A surface that mixes exposed hydrocarbon with charged groups poses a chemical problem: a binder has to cover the greasy parts without stripping water from charges it cannot pair. The target here, a HEPN domain-containing protein from Tannerella, presents such a surface to a helical minibinder of 68 residues. All structures and outcomes are computed, so experiments might show different effects on binding.

Target sequence: MKTKAIGNLEAAETLINKQEEKYYTASIHHAYYAVFQYMKYVLAHTDMQPLSYEEQTEKSSGKGSHKYLINQIKQRINNLNEEAAQDFVQAVRELKEARVDADYRIRQFTQEESLACKRQAEELITKLIMYFEDL

Starting binder: SNRRQIRSIKRRFLRARRRKSLKRRLADARGDGDDARAAATAAELAAVGEGPTESEVIEEYLRLMRSQ

Predicted starting complex, target first:
Amino acid sequence: MKTKAIGNLEAAETLINKQEEKYYTASIHHAYYAVFQYMKYVLAHTDMQPLSYEEQTEKSSGKGSHKYLINQIKQRINNLNEEAAQDFVQAVRELKEARVDADYRIRQFTQEESLACKRQAEELITKLIMYFEDL
Amino acid sequence: SNRRQIRSIKRRFLRARRRKSLKRRLADARGDGDDARAAATAAELAAVGEGPTESEVIEEYLRLMRSQ
């Protein structure tokens, strides 16, 4: 899962670097899924109540799968710092909303917007690394 | 190996997070007019000391990873 998350972040960068509006929207999809897949990786490999990939699939089936996994990350960060957990989840939800907007809305994203989403994804992945010691 | 650098970055990140929480708690204590809680919180904040923000530590980490 870690390799897939890294691959999605690199894909977002590659798409942005093409410097064409049709690729900026697509890059946001990859930026979000980089964070989502890194959360799955962290949950499966942390000493803080590990949640195997099989358990994640069983417990997150259906429409609530992203919400379920975000909440599982929230619970673990909350053990360290409640404010940190709230801040992390807010930022993930904002990036998820940007992905929904990119995938399902009629609008173009600017280069500046796509770079901001990629930087947010990098920041969120870095925070996962900071909060989860045993990765 | 950058394991020592990453551990140092993690410690400074967590300290930055604690400074932010203490600053909020200090503001809350002062807003409540609770002078004893404000003084205790200010002492905790002083004991943590000054240092980089979360964002500054994250940028340091990203620079380190890009240089590998």
């Amino acid at each position: 899962m870690k390799t897939k998350a890294i691959g999605n972040l690199e894909a977002a960068e590659t798409l942005i670097n093409k410097q064409e509006e049709k690729y900026y929207t697509a890059s946001i999809h990859h930026a979000y899924y980089a964070v989502f897949q890194y959360m799955k990786y962290v949950l499966a490999h942390t000493d803080m109540q590990p949640l195997s990939y099989e358990e994640q699939t069983e417990k997150s089936s259906g429409k609530g799968s992203h919400k379920y996994l975000i909440n599982q990350i929230k619970q673990r960060i909350n053990n360290l710092n409640e404010e940190a957990a709230q801040d992390f989840v807010q930022a993930v939800r904002e990036l998820k909303e940007a992905r929904v907007d990119a995938d399902y809305r009629i609008r173009q994203f600017t280069q500046e917007e796509s770079l901001a989403c990629k930087r947010q994804a990098e920041e969120l992945i870095t925070k996962l690394i900071m909060y989860f010691e045993d990765l | 190996s950058n394991r020592r650098q990453i551990r140092s970055i993690k410690r400074r990140f967590l300290r930055a997070r604690r400074r932010k929480s203490l600053k909020r708690r200090l503001a809350d204590a002062r807003g409540d007019g609770d002078d004893a809680r404000a003084a205790a919180t200010a002492a905790e904040l002083a004991a943590v000391g000054e240092g980089p923000t979360e964002s500054e530590v994250i940028e340091e980490y990203l620079r380190l990873m890009r240089s590998q």

Each round is compared with the baseline, the best design so far. Swaps are always in the binder, and residues numbered 80 or higher belong to the target.

What happens when Phe13Asn puts a small amide in the binder's first helix? The predicted effect is strongly negative. Phe13 rests against the target's Lys127, Met130 and Tyr131, whereas the variant cannot be placed reliably. Asparagine is probably too small and polar to cover this patch.

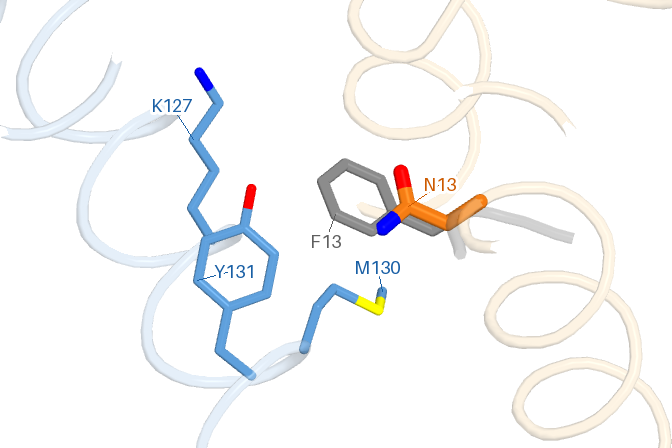
Phe13Asn, with the old side chain in gray, the new one in orange and target residues Lys127, Met130 and Tyr131 in blue. Throughout, dashed lines are the polar contacts of just the one model drawn; some don't hold up in repeat predictions, and the text doesn't count them.

How do Ile9Glu, Arg24Pro and Glu54Gln fare together? They come out far behind in the prediction. In the baseline, Ile9 touches the target's Met130, Arg24 pairs with Glu83, and Glu54 grazes Lys127. The variant has no dependable binding mode. A charge beside methionine or a proline within a helix could be responsible, but this round cannot separate the swaps.

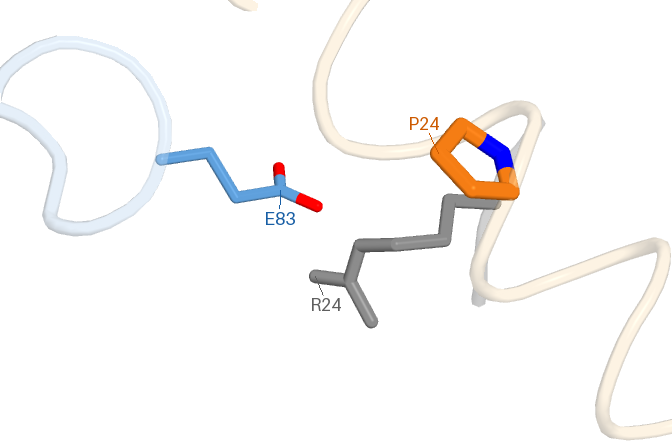
Arg24Pro near target Glu83, with the variant overlaid on the baseline's pose.

Does Ile9Leu make a difference? It is predicted to be harmless, with no real gain. Both isomers lie against the target's Met130, suggesting that either shape serves. Ile9 stays.

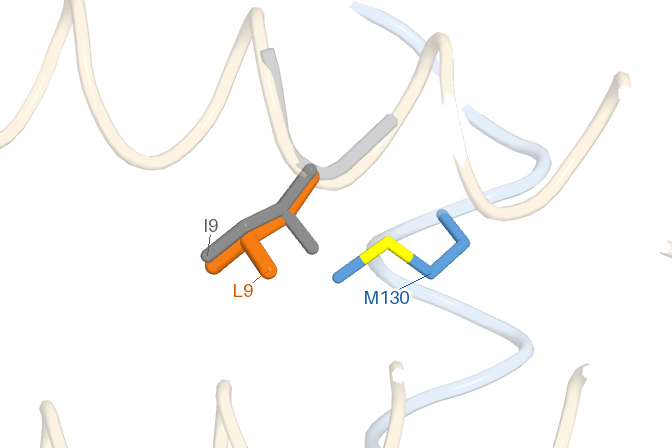
Ile9Leu beside target Met130.

And the same exchange one turn earlier, Ile6Leu? This swap is predicted to be helpful and enters the baseline. Ile6 has no lasting contact, but Leu6 meets the target's terminal Leu135, perhaps because its branching suits that neighbor better. The binder's Arg7 and Lys10 also settle against Leu135, and Glu54 pairs with Lys127, although Lys10 loses its hydrogen bond to the Ile129 backbone.

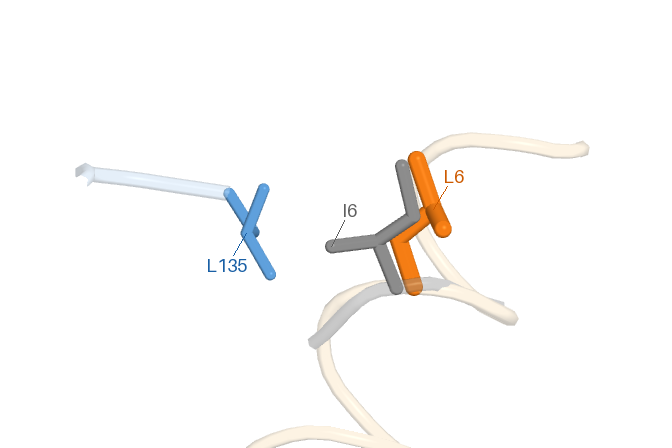
Ile6Leu beside target Leu135.

What does Ala36Glu do in the second helix? The predicted effect is neutral, and Ala36 remains. Neither side chain engages the target, and a new salt bridge elsewhere, from binder Arg24 to Asp87, brings no evident advantage.

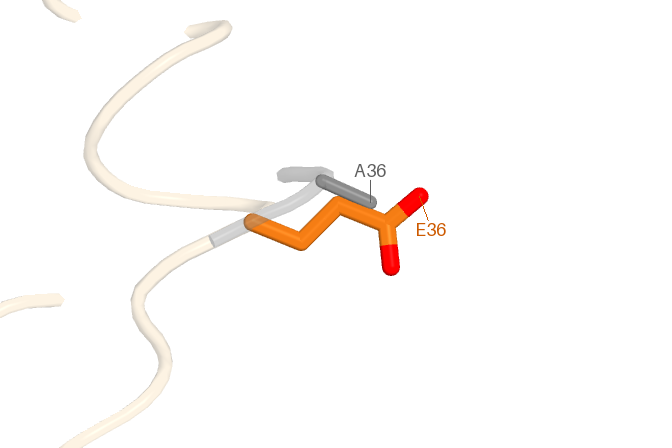
Ala36Glu, with no target residue near enough to draw.

Where do Phe13Leu, Ser21Phe and Ile58Lys leave the design? It falls far behind in the prediction, with no trustworthy placement. The swaps remove the ring at 13, the serine that hydrogen-bonds to the target's Asn81 and Glu83, and the isoleucine lying against Glu123, Thr126 and Lys127. Any of these losses could contribute.

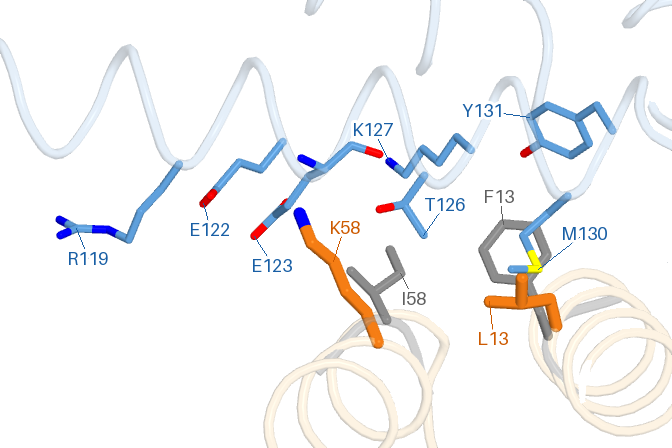
Ile58Lys and Phe13Leu overlaid on the baseline's pose, near target residues including Glu123, Thr126, Lys127, Met130 and Tyr131.

What follows when Lys20Gly removes a side chain? The swap is predicted to be harmless, though it is not adopted. The salt bridge to the target's Asp87 disappears, as do contacts made by Ile9, Lys10 and Ser21. Binder Arg17 gains packing and a hydrogen bond with Tyr131, which may compensate.

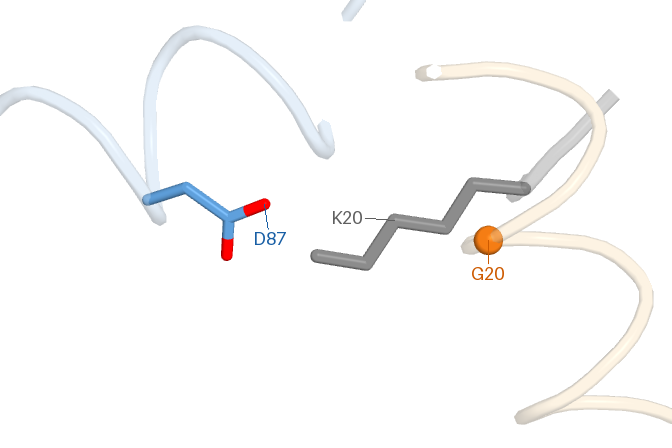
Lys20Gly near target Asp87.

How does the third helix respond to Ile58Asn? The predicted effect is large and negative. Isoleucine spans the target's Glu123, Thr126 and Lys127, while asparagine keeps only Thr126, adding a hydrogen bond there. Even charged residues have hydrocarbon stems, and covering them seems to be worth more than this polar bond.

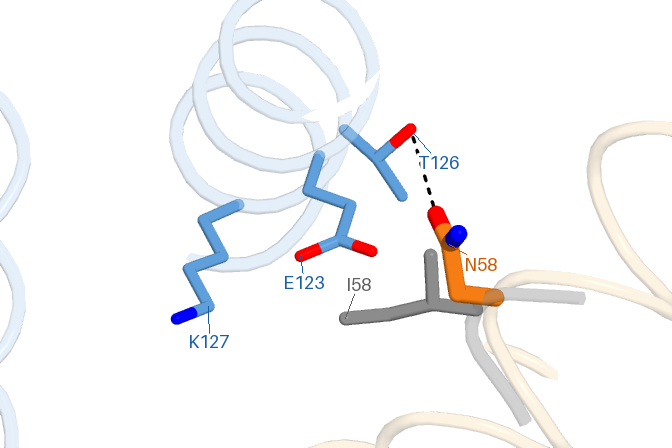
Ile58Asn with target Glu123, Thr126 and Lys127.

What comes of trading one positive residue for another in Arg17Lys? The variant comes out behind in the prediction. Both residues touch the target's Ala84, but lysine gives up the Asp87 salt bridge for packing and a hydrogen bond with Tyr131. Binder Lys20 and Ser21 also lose their polar contacts, so the cost may be spread across the neighborhood.

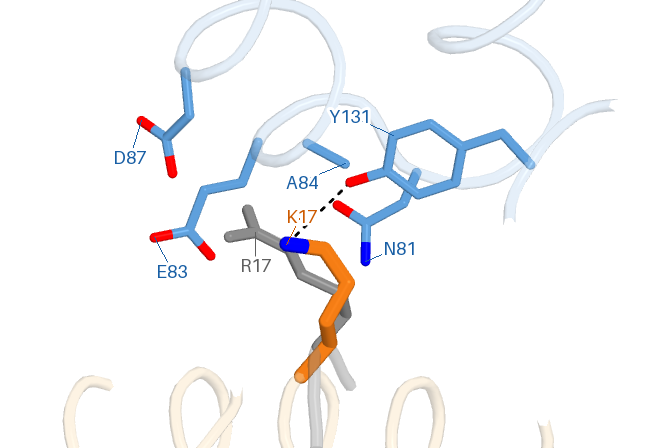
Arg17Lys among target Asn81, Glu83, Ala84, Asp87 and Tyr131.

How does Lys10Met compare with the baseline? It is predicted to be very harmful. Lys10 lies along the target's Met130 and Leu135 and donates a hydrogen bond to the Glu133 backbone. With methionine, no reliable complex emerges, plausibly because it offers a long chain without the charged, hydrogen-bonding tip.

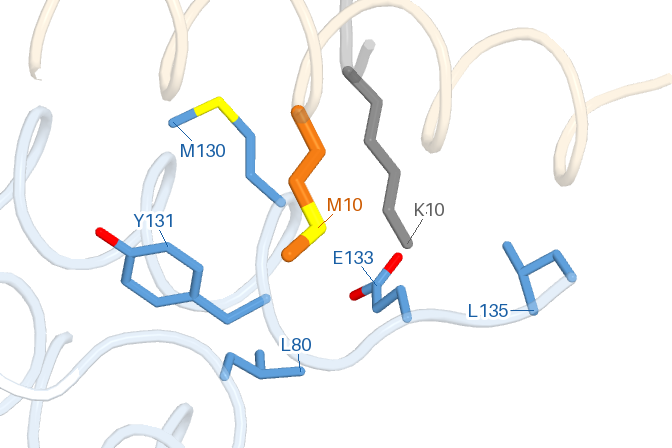
Lys10Met with target Leu80, Met130, Tyr131, Glu133 and Leu135.

What about an aromatic ring, through Arg17Trp? The prediction puts it far behind. Tryptophan keeps the target's Ala84 and reaches Leu80, Asn81 and Tyr131, but the Asp87 salt bridge goes, along with Ser21's bond to Asn81. Its bulk may disturb the local fit despite the wider contact.

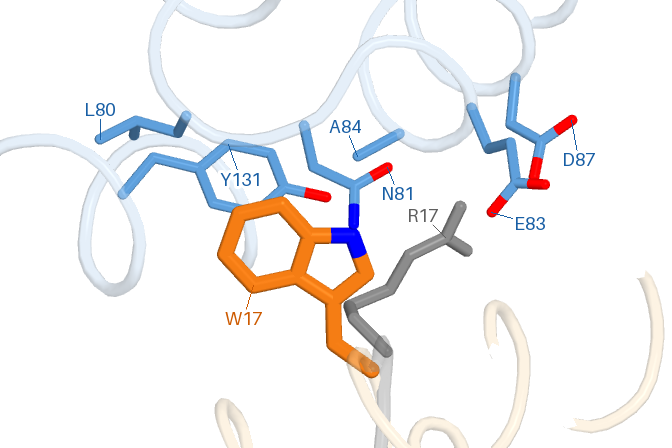
Arg17Trp amid target Leu80, Asn81, Glu83, Ala84, Asp87 and Tyr131.

What is the joint effect of Phe13Tyr, Ile58Gln and Arg66Met? It is predicted to be strongly negative. Tyr13 holds the target's Met130 and Tyr131 but loses Lys127, Gln58 retains only Thr126, and Met66 drops arginine's salt bridge to Glu122. Binder Lys20, Glu54 and Leu62 lose contacts too. Gln58 resembles the earlier asparagine, though its share of the damage is unknown.

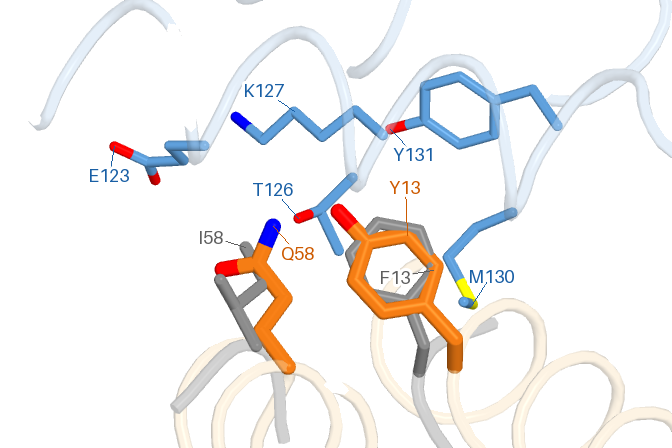
Phe13Tyr and Ile58Gln with target Glu123, Thr126, Lys127, Met130 and Tyr131.

How does a hydroxyl group fare in Lys10Thr? The swap is predicted to be highly harmful, and the binder's position becomes uncertain. Threonine can donate a hydrogen bond, but is probably too short to reach the target's Glu133 backbone or cover Met130 and Leu135 as lysine does.

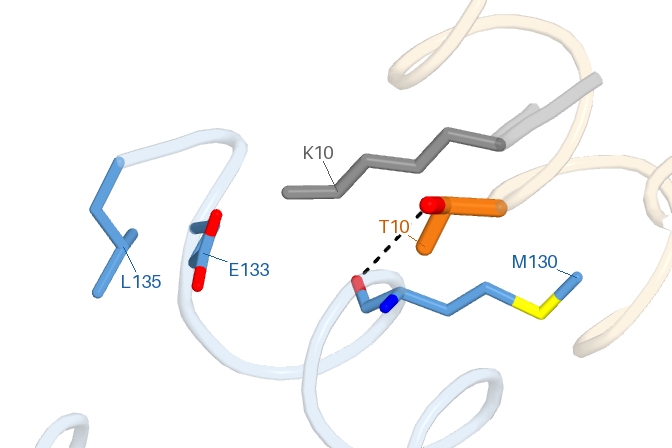
Lys10Thr near target Met130, Glu133 and Leu135.

What results from combining Leu6Pro, Lys20Met and Leu62Glu? This variant comes out far behind in the prediction. Pro6 still touches the target's Leu135, Met20 loses Asp87, and Glu62 exchanges packing on Glu122 for a hydrogen bond to Thr126. Binder Arg66 also parts from Glu122. Helix strain from proline and an added acid near target glutamates are both possible causes.

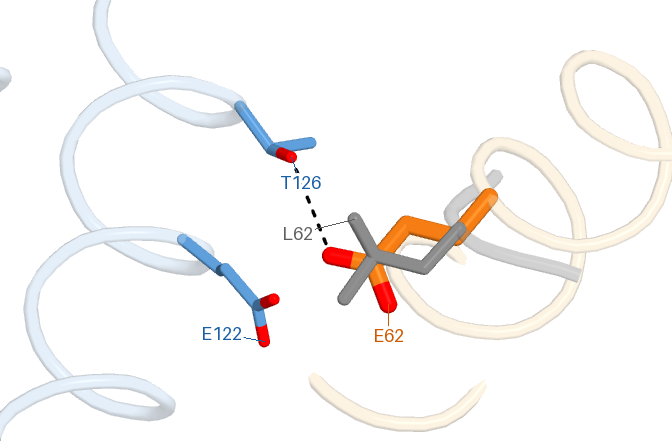
Leu62Glu with target Glu122 and Thr126.

Does reversing a charge with Asp28Arg matter? The predicted effect is positive, and Arg28 joins the baseline. Asp28 has no stable partner, whereas arginine forms a salt bridge with the target's Glu83, and binder Arg24 gains one with Asp87. A long, positive side chain appears to complement this acidic patch.

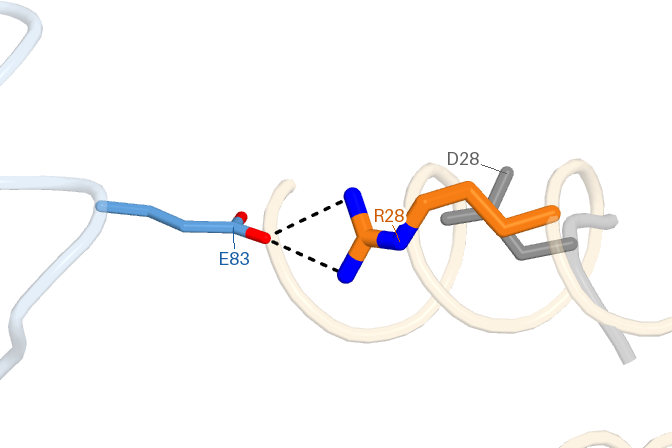
Asp28Arg beside target Glu83.

How does a round with Phe13Tyr, Arg17Val and Glu59Asp turn out? It comes out ahead in the prediction, and all three swaps are carried forward. Tyr13 keeps the ring's contacts and adds a hydrogen bond to the target's Tyr131. Val17 touches Asn81 in place of arginine's partners Glu83, Ala84 and Asp87. Position 59 goes from brushing Arg119 to sitting near the like-charged Glu123. The contacts do not fully explain the gain, and no single swap can claim it.

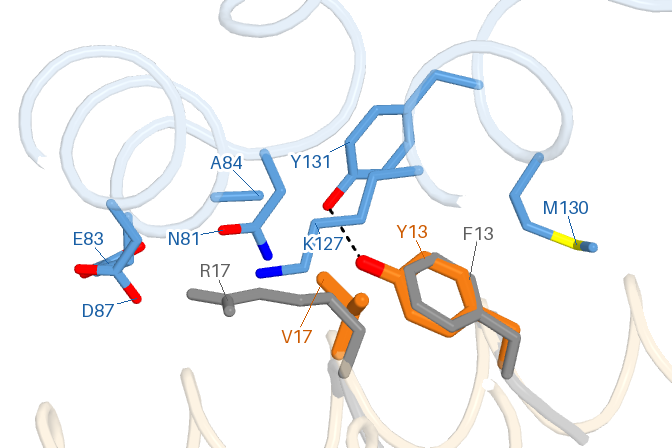
Phe13Tyr and Arg17Val with target Asn81, Glu83, Ala84, Asp87, Lys127, Met130 and Tyr131.

What does Ile58Met change? It is predicted to be harmful, so Ile58 stays. Methionine touches the same target residues, Glu123, Thr126 and Lys127, yet hydrogen bonds from Lys10 to the Met130 backbone and from Tyr13 to Tyr131 vanish. The stiffer, branched isoleucine may seat the binder more precisely.

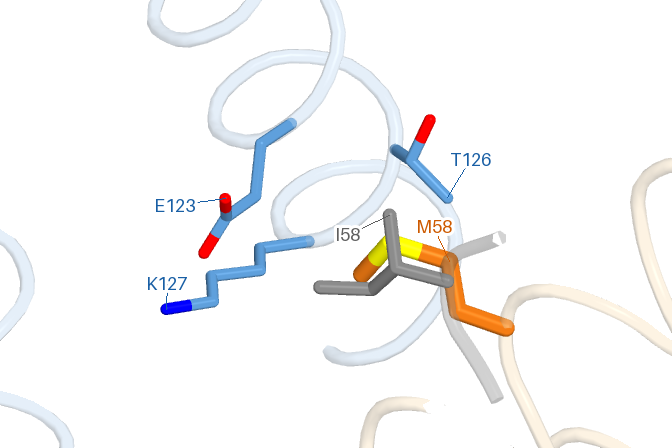
Ile58Met against target Glu123, Thr126 and Lys127.

The best design overall carries Ile6Leu, Phe13Tyr, Arg17Val, Asp28Arg and Glu59Asp. It comes out far ahead of the start in the prediction, with a confidently modelled interface.

Final sequence: SNRRQLRSIKRRYLRAVRRKSLKRRLARARGDGDDARAAATAAELAAVGEGPTESEVIDEYLRLMRSQ

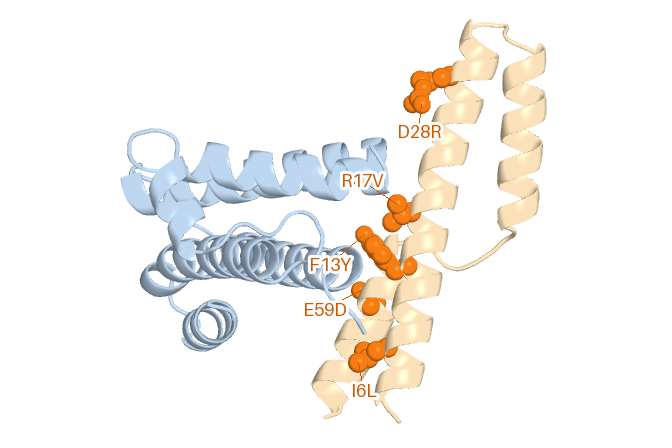
The final complex, with the target in pale blue, the binder in pale orange and side chains that differ from the start as orange spheres.

Against this target, the predictions favor a hydrophobic center around its Met130, built from an aromatic ring at binder position 13, isoleucine or leucine at 9, and Tyr61, which is never varied. Beside that center they favor isoleucine at 58, while leucine at 6 and lysine at 10 hold the target's tail. At the acidic patch of Glu83 and Asp87 they favor arginine at 28, alongside the binder's Ser21 and Arg24, although Lys20 appears dispensable. Position 17 accepts arginine, or valine in the company of Tyr13 and Asp59.

The predictions argue against asparagine at 13, methionine or threonine at 10, lysine or tryptophan at 17, and polar or more flexible replacements at 58. Prolines in the first helix also look risky, though they appear only alongside other swaps.